# Mutating an antibody Fv against a YezG family immunity protein

A lone tryptophan sat in a loop of the largely helical binding site on the target, a YezG family immunity protein from Ruminococcus. All structures here were modeled, so every effect on binding should be read as a prediction.

Target sequence: MEAINLLQKELGQFLVQIMPVEWSKICFYSECNSGRCSAWFAFIEKKTGIICTQDFFWDRYNSYPISKMEVYLKLTDFVIALHNAYKDKFGPEKVWHTLSYTVTNDCKFHIDLGYEDKDVSVMRTHEEVFKNFFGVPYEYIEGKYPY

Starting Fv: VH: QVQLQQSDAELVKPGASVKISCKASGYSSYFLDVHWAKQKPEQGLEWIGYIEMYNPRTKYNEKFKGKATLTADKSSSTAYMQLNSLTSEDSAVYFCKRGILGHWGQGTTLTVSS VL: DIQMTQSPASLSVSVGETVTITCRASENLGNGLAWYQQKQGKSPQLLVYAPFFLEDGVPSRFSGSGSGTQYSLKINSLQSEDFGSYYCQHLVLTPWTFGGGTRLEIK

The two are predicted to dock like this:
């Protein structure tokens, strides 16, 4: 549990550190299968209330100095390490397949782990993940932005 | 608890090479980027570079390319920094640090005797 | 490379005073800035990151602020254990350079 707690803290610290502006909520989602993990994030810009997703992050903050690939690789490294720590602690049959991670502006973390059956392993779309975090329809596509 | 243990102080002759180790213990061995910094007595810190332990990729401060070589052994959770062609300007305390914001090792004092 | 200018370079103050240390960057850092404390003969220790959040165990008399290219570390009601050196570091693009440091001494 100490390794799991440390990795969860460090993931949260990284998420808050990479934010380009003041924010009110950060959401991170991962699906892990066979030692590979995806990474997707979004945040609520504090001043506007606009939800900025990973899909539009670099378009909205076009002078952002860290590349999309570098952020993605760091996030997946964190989640792979966390997933391996769970496997080592609880065994490979008792490891989660999905991770939902939220950070509020008081720096409190919430983590929600999914142990769903592999038979329903259709990966969630970014639209589904968005809806699960924010409770509203996903409002982007080529030239459209969340309001 | 996260602990980084660095190798003992070194006294070496000019022109030699030295290899400083930084070993992570406990749960920190699951995921570890190791950063290195140089500090001369009563001077500021200089960032040397980092190495990723699990997918060995390195980044160097241009000032230290050719001087420092970073390597890692993930099976022992140990990172290494080799310093080549030593001069008196290389006499300093060298620190390792886990991750972007992590814990620092205790430092390794290098003295290059004239 | 992103240049970091830290001021003041040194400061003599008494216990109980309030201190402000500043770092200026040549480029926008966003939230990619951290502050470290280093006591003589010891390793640096993280104080503040991203640039508002205190590391675990850091007293609430420490606070960070700033955005863009200008950042500050504030120590309210300075205590005897706060004397030492302070460094900022940007964590945006390599090389991840440090500020020149601020030596905080007893007056």
């Amino acid at each position: 549990m100490e390794a799991i707690n440390l990795l969860q803290k460090e993931l949260g610290q990284f998420l808050v550190q990479i934010m380009p502006v003041e924010w009110s909520k950060i959401c991170f989602y991962s699906e892990c299968n066979s030692g590979r993990c995806s990474a997707w994030f979004a945040f609520i810009e504090k001043k506007t209330g606009i939800i900025c997703t990973q899909d539009f992050f670099w378009d909205r903050y076009n002078s952002y100095p860290i590349s999309k690939m570098e952020v993605y690789l760091k996030l997946t490294d964190f989640v792979i390490a966390l997933h391996n720590a769970y496997k080592d602690k609880f065994g490979p049959e008792k490891v989660w397949h999905t991770l939902s991670y939220t950070v509020t502006n008081d720096c409190k973390f919430h983590i929600d782990l999914g142990y769903e059956d592999k038979d329903v392993s259709v990966m969630r779309t970014h639209e589904e993940v968005f809806k699960n975090f924010f409770g509203v329809p996903y409002e982007y596509i080529e030239g459209k932005y969340p309001y | 608890q996260v602990q980084l243990q660095q190798s003992d102080a070194e006294l070496v002759k000019p022109g030699a090479s030295v290899k400083i180790s930084c070993k992570a213990s406990g749960y920190s061995s699951y995921f570890l980027d190791v950063h290195w910094a140089k500090q001369k007595p009563e001077q500021g810190l200089e960032w040397i570079g980092y190495i990723e332990m699990y997918n060995p990729r390195t980044k160097y401060n241009e000032k230290f390319k050719g001087k420092a070589t970073l390597t890692a052994d993930k099976s022992s959770s140990t990172a290494y920094m080799q310093l080549n062609s030593l001069t008196s300007e290389d006499s300093a305390v060298y620190f390792c640090k886990r991750g972007i914001l992590g814990h620092w090792g205790q430092g390794t004092t290098l003295t290059v005797s004239s | 490379d992103i240049q970091m200018t830290q001021s003041p370079a040194s400061l003599s103050v008494s216990v109980g005073e309030t201190v402000t240390i500043t770092c200026r960057a040549s480029e926008n850092l966003g939230n990619g800035l951290a502050w470290y404390q280093q006591k003589q003969g010891k390793s640096p220790q993280l104080l503040v990151y991203a640039p508002f959040f205190l590391e675990d165990g850091v007293p609430s008399r420490f606070s960070g602020s700033g955005s863009g290219t200008q950042y500050s570390l504030k120590i309210n009601s300075l205590q005897s254990e706060d004397f030492g050196s302070y460094y900022c570091q940007h964590l945006v693009l390599t090389p991840w350079t440090f500020g020149g440091g601020t030596r905080l001494e007893i007056k």

Numbering is sequential along each chain. Binder residues carry a VH or VL prefix, and unprefixed residues belong to the target.

At the start, VL F53 rested against that tryptophan, W23, while VH Y30 lay across the helices bearing L7 and A85. Salt bridges linked the Fv to K9, E10 and K74.

## 1. VL N31→I

VL N31→I was predicted to be strongly deleterious relative to the start. This CDR-L1 asparagine had hydrogen-bonded to the backbone of M19. An isoleucine side chain cannot do so, a plausible cause, although the mutant could not be placed reliably on the target.

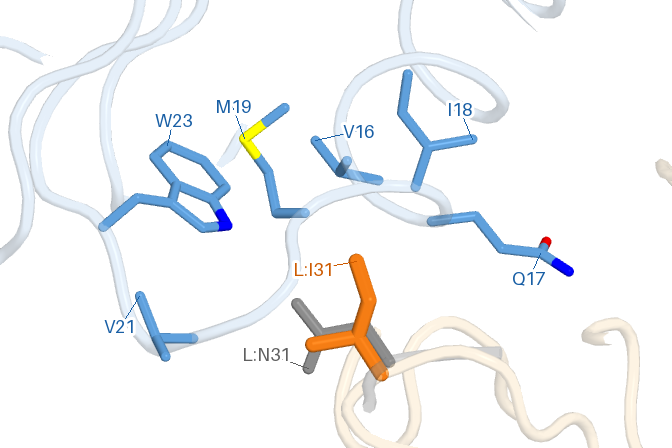
VL N31→I overlaid on the earlier pose near target M19 and W23, with the old side chain gray, the new one orange and target residues blue. Only one of the repeated predictions is pictured each time, with dashes for its possible hydrogen bonds; a bond that most other predictions lack is treated as absent in the text.

## 2. VH Y30→F / VL F53→L / VL D56→S

This combination was expected to reduce affinity sharply. It removed the VH Y30 hydroxyl, the likely hydrogen-bond partner of D88, the VL F53 ring against V16, W23 and C107, and the VL D56 charge paired with K9. No dependable pose emerged, and the blame could not be divided.

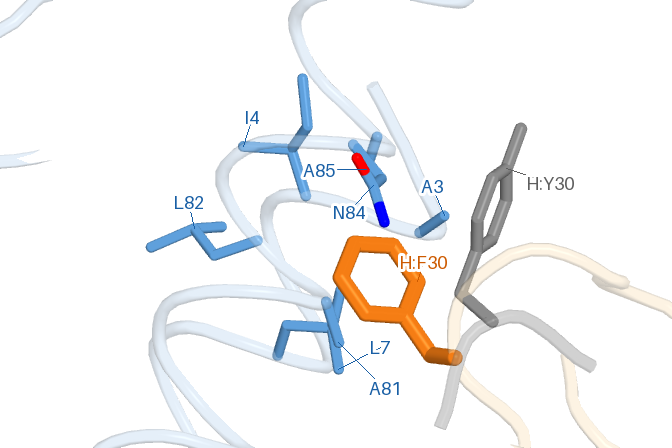
VH Y30→F overlaid on the earlier pose, beside target A3, L7, N84 and A85.

## 3. VH F31→Y / VH I100→P / VL L93→V

Together, these mutations were predicted to be deleterious. VH I100 had packed against F14 and VL L93 against P65, whereas VH F31 had no consistent partner. The mutant's binding geometry was too uncertain to show what replaced those contacts.

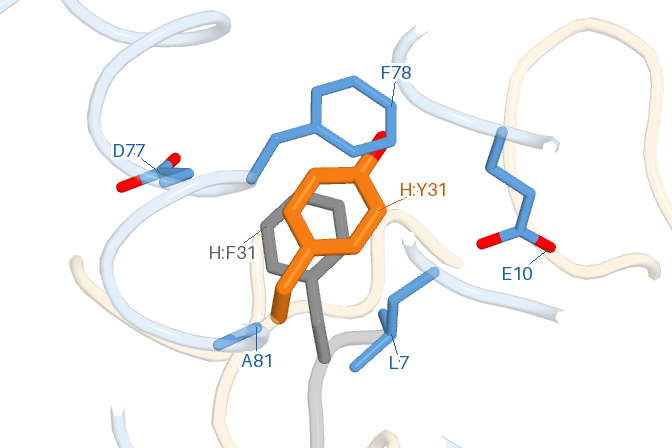
VH F31→Y near target L7, D77, F78 and A81.

## 4. VH I100→P

Alone, VH I100→P was expected to reduce affinity greatly. Proline probably gave up the hydrophobic contact with F14 and constrained the CDR-H3 backbone, but no trustworthy pose was available to confirm this. The starting Fv remained the running best.

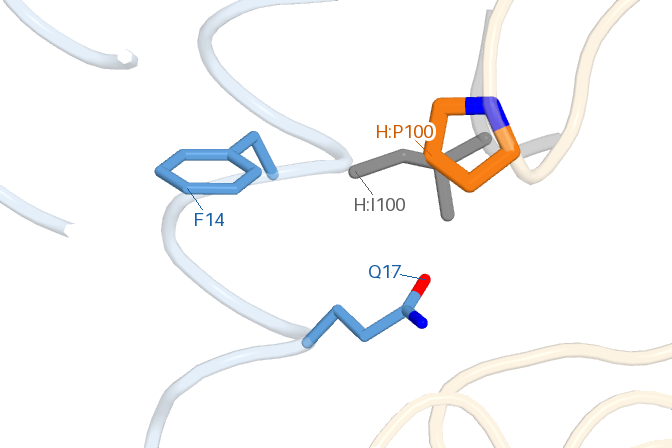
VH I100→P overlaid on the earlier pose, with target F14 and Q17.

## 5. VH F31→M

VH F31→M was predicted to be beneficial and became the running best. Neither side chain held a steady target contact from this CDR-H1 position, so direct contacts did not explain the gain. Elsewhere, VH K59 acquired a salt bridge to E70, perhaps because the flexible methionine let the Fv settle differently.

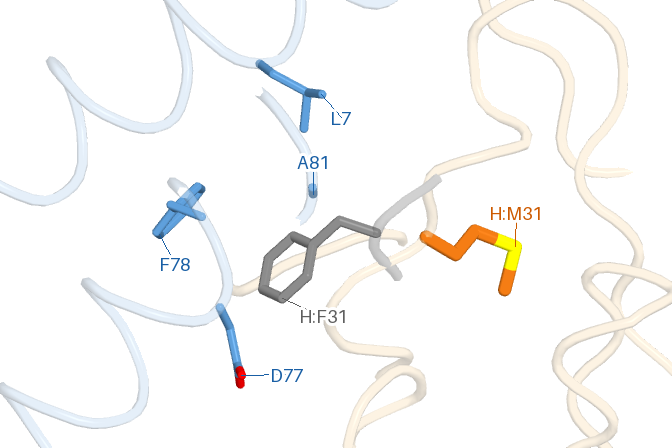
VH F31→M near target L7, D77, F78 and A81.

## 6. VH R98→K

A large reduction in affinity was expected from VH R98→K. The CDR-H3 arginine had lain against L6 and formed a salt bridge with E10; the mutant had no reliable pose. Lysine kept the charge, suggesting that arginine's reach and broad guanidinium group mattered.

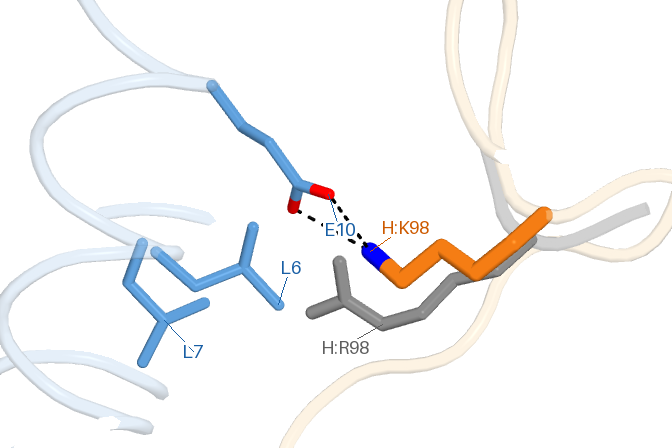
VH R98→K with target L6, L7 and E10.

## 7. VH Y50→D

The prediction for VH Y50→D was neutral, and it was not kept. The CDR-H2 tyrosine had only grazed K74. Aspartate offered a complementary charge but made no lasting contact, possibly being too short to reach.

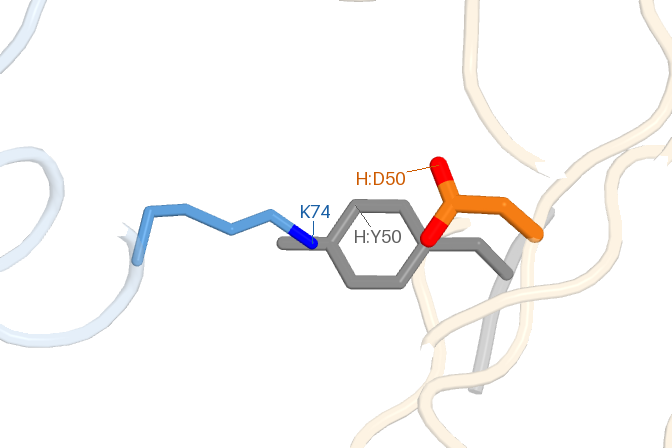
VH Y50→D near target K74.

## 8. VH N55→R

VH N55→R was expected to enhance affinity, and it joined VH F31→M in the running best. Where asparagine had merely brushed D77, arginine formed a salt bridge and also packed against L73. Its length and charge apparently suited this helix's acidic residues. VH R57 also paired with E70, although that glutamate now lay near the like-charged VH E52.

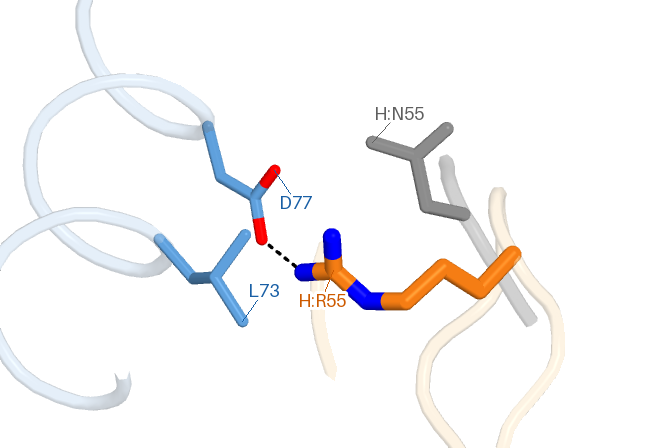
VH N55→R with target L73 and D77.

## 9. VL E55→A

VL E55→A was predicted to be deleterious. The CDR-L2 glutamate had made a salt bridge to K9 and a hydrogen bond to Q13, and alanine kept neither. A new backbone hydrogen bond between VL N31 and Q17 seemingly did not compensate.

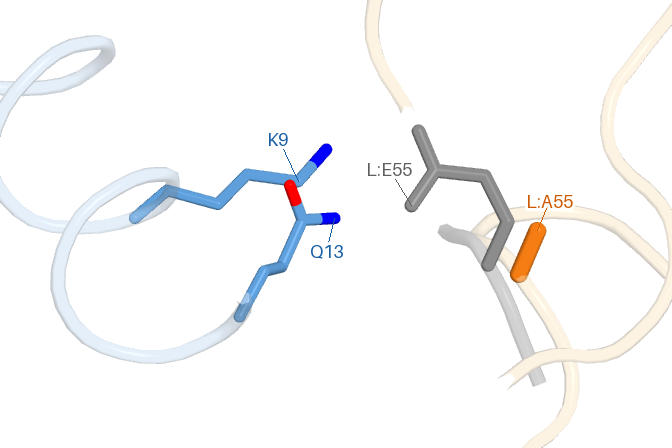
VL E55→A with target K9 and Q13.

## 10. VH Y54→R / VH L101→F / VL G30→F

Enhanced affinity was expected for this mutant, and all three mutations entered the running best. VH R54 formed a salt bridge with D77 and leaned on I80, where tyrosine had lacked a stable partner. VH F101 packed against Q13 and Q17, which leucine had scarcely reached. VL F30 covered P20, S63, Y64 and P65, whereas glycine had only skimmed P20.

Better charge pairing and more buried surface probably outweighed the loss of the VL N31 hydrogen bond to M19 and the closer approach of some like charges. No single mutation could be credited.

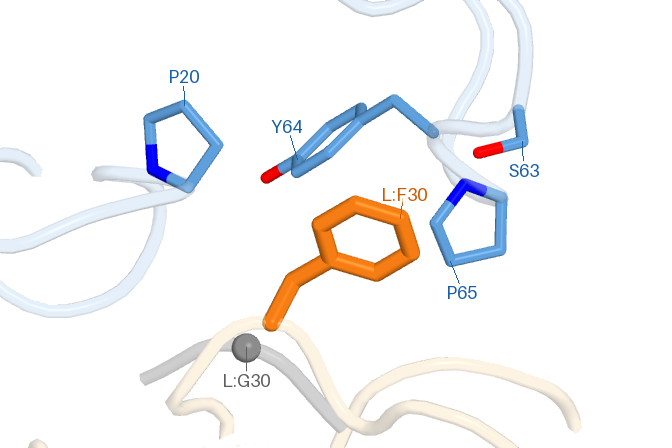
VL G30→F with target P20, S63, Y64 and P65.

## 11. VH I100→P

On the updated running best, VH I100→P was predicted to be deleterious. This time the contacts could be read: proline lost the packing against F14. CDR-H1 contacts also shifted, with VH M31 leaving D77, which it had come to touch, and VH L32 meeting F78. This supported a role for isoleucine's hydrophobic bulk.

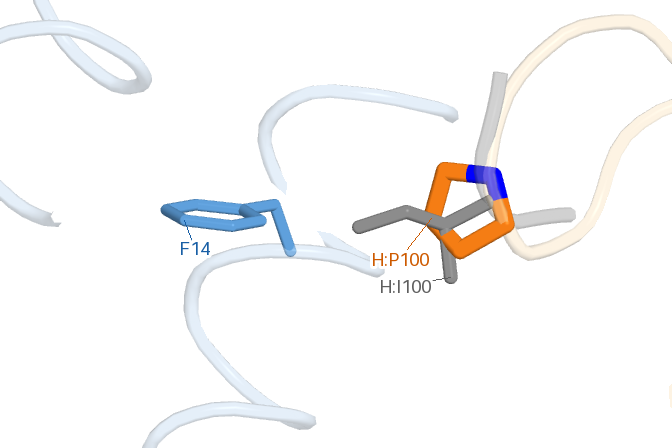
VH I100→P beside target F14.

## 12. VH Y30→F / VH R55→N / VL F53→W

These mutations were expected to reduce affinity severely. VH F30 retained most of the tyrosine's packing but lost the hydrogen bond to D88, and VH N55 gave up the salt bridge to D77. VL W53 kept its predecessor's partners and added V103. The lost polar contacts were the likelier cause, consistent with mutant 8, though the larger ring could not be cleared.

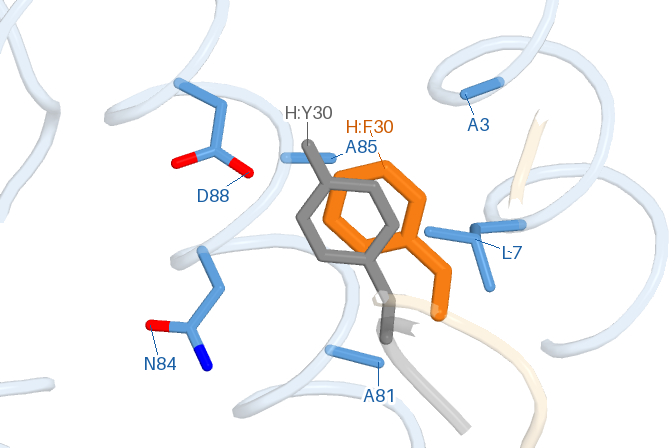
VH Y30→F with target A3, L7, N84, A85 and D88.

## 13. VL T94→S

VL T94→S was predicted to be neutral and was not carried forward. Neither residue engaged the target steadily from CDR-L3, so the lost methyl group probably mattered little. A backbone hydrogen bond appeared between VL L91 and Q17 without evident benefit.

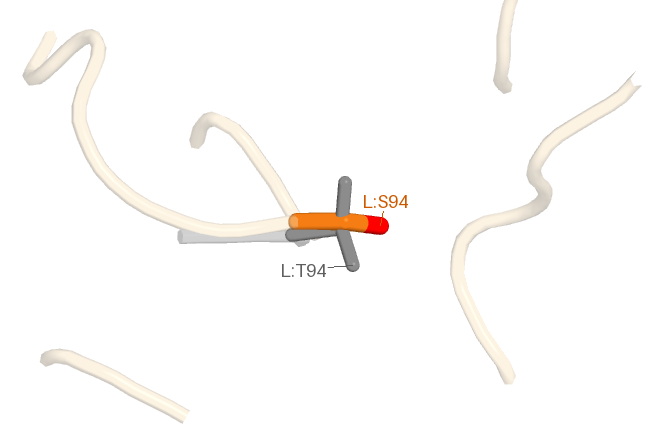
VL T94→S, with no target residue close enough to be drawn.

## 14. VL L91→M

Affinity was expected to stay about the same with VL L91→M, and leucine was retained. Both side chains made only glancing contact with Q17 and I66, so methionine's flexibility apparently found no extra packing.

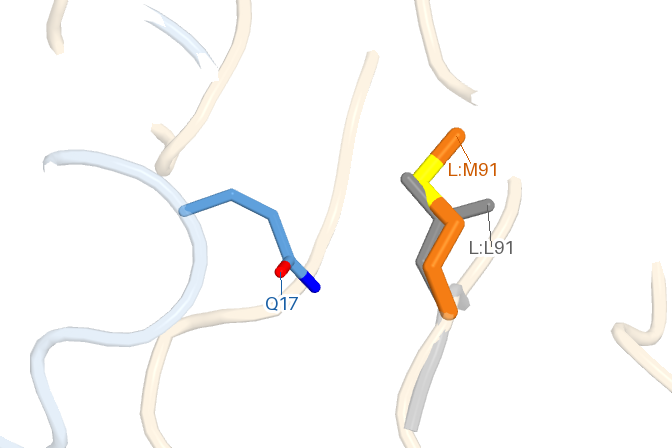
VL L91→M near target Q17.

## 15. VL L93→I

A neutral effect was predicted for VL L93→I, leaving the running best unchanged. Leucine had rested on P65, while its β-branched isomer touched it only lightly. That contact seemed to contribute little.

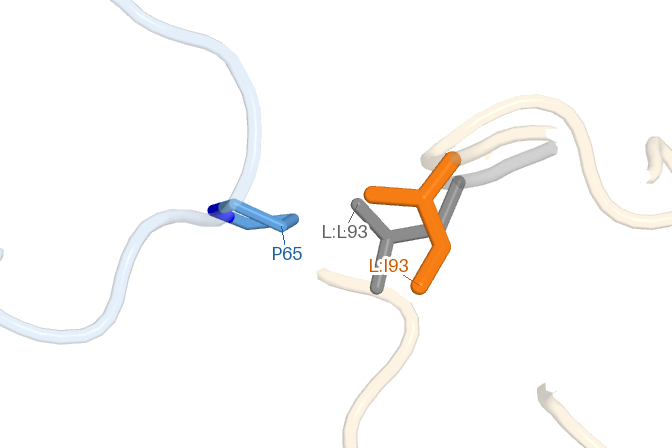
VL L93→I beside target P65.

## 16. VL V92→G

VL V92→G was expected to leave affinity essentially unchanged and was not adopted. Removing the side chain loosened the contact with P65, while CDR-H1 traded some contacts for others. This again suggested a tolerant CDR-L3.

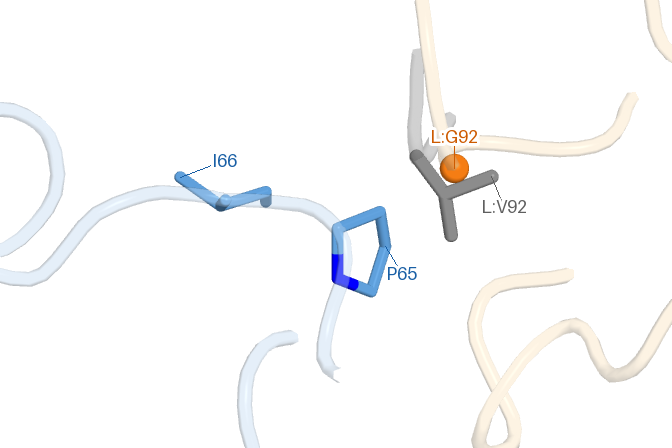
VL V92→G near target P65 and I66.

## The final design

Mutant 10 was the overall best, carrying VH F31→M / VH Y54→R / VH N55→R / VH L101→F / VL G30→F. It was predicted to be far better than the start, with a confidently modeled interface.

Final Fv: VH: QVQLQQSDAELVKPGASVKISCKASGYSSYMLDVHWAKQKPEQGLEWIGYIEMRRPRTKYNEKFKGKATLTADKSSSTAYMQLNSLTSEDSAVYFCKRGIFGHWGQGTTLTVSS VL: DIQMTQSPASLSVSVGETVTITCRASENLFNGLAWYQQKQGKSPQLLVYAPFFLEDGVPSRFSGSGSGTQYSLKINSLQSEDFGSYYCQHLVLTPWTFGGGTRLEIK

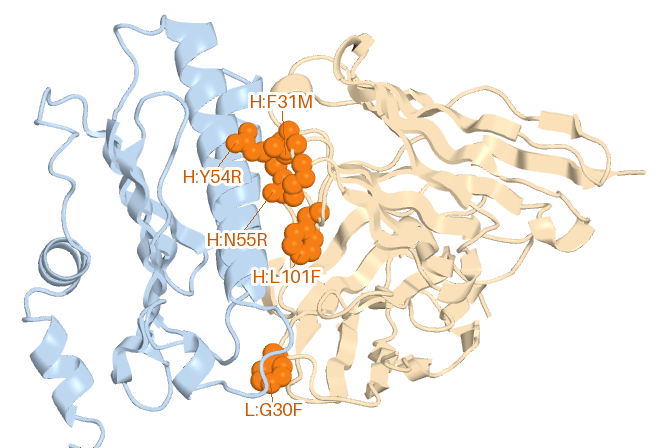
The whole final complex, with the target pale blue, the binder pale orange and side chains that differ from the start as orange spheres.

## What this target wants from a binder

The predictions favored long, positive CDR-H2 side chains facing D77 and E70, most clearly arginine at VH 55. Along the target's first helix, they favored arginine at VH 98 for E10, isoleucine at VH 100 for F14, and glutamate at VL 55 for K9 and Q13. Methionine was preferred to phenylalanine at VH 31.

Arginine at VH 54 and aromatic rings at VH 101 and VL 30 were favored as a group. Support for keeping VH Y30 by D88, VL F53 on W23 and VL D56 by K9 likewise came only from combined mutations.

The predictions argued against proline at VH 100, lysine at VH 98, alanine at VL 55 and, at least in the starting Fv, isoleucine at VL 31. The single mutations tried at VH 50 and VL 91–94 were tolerated but offered no predicted gain.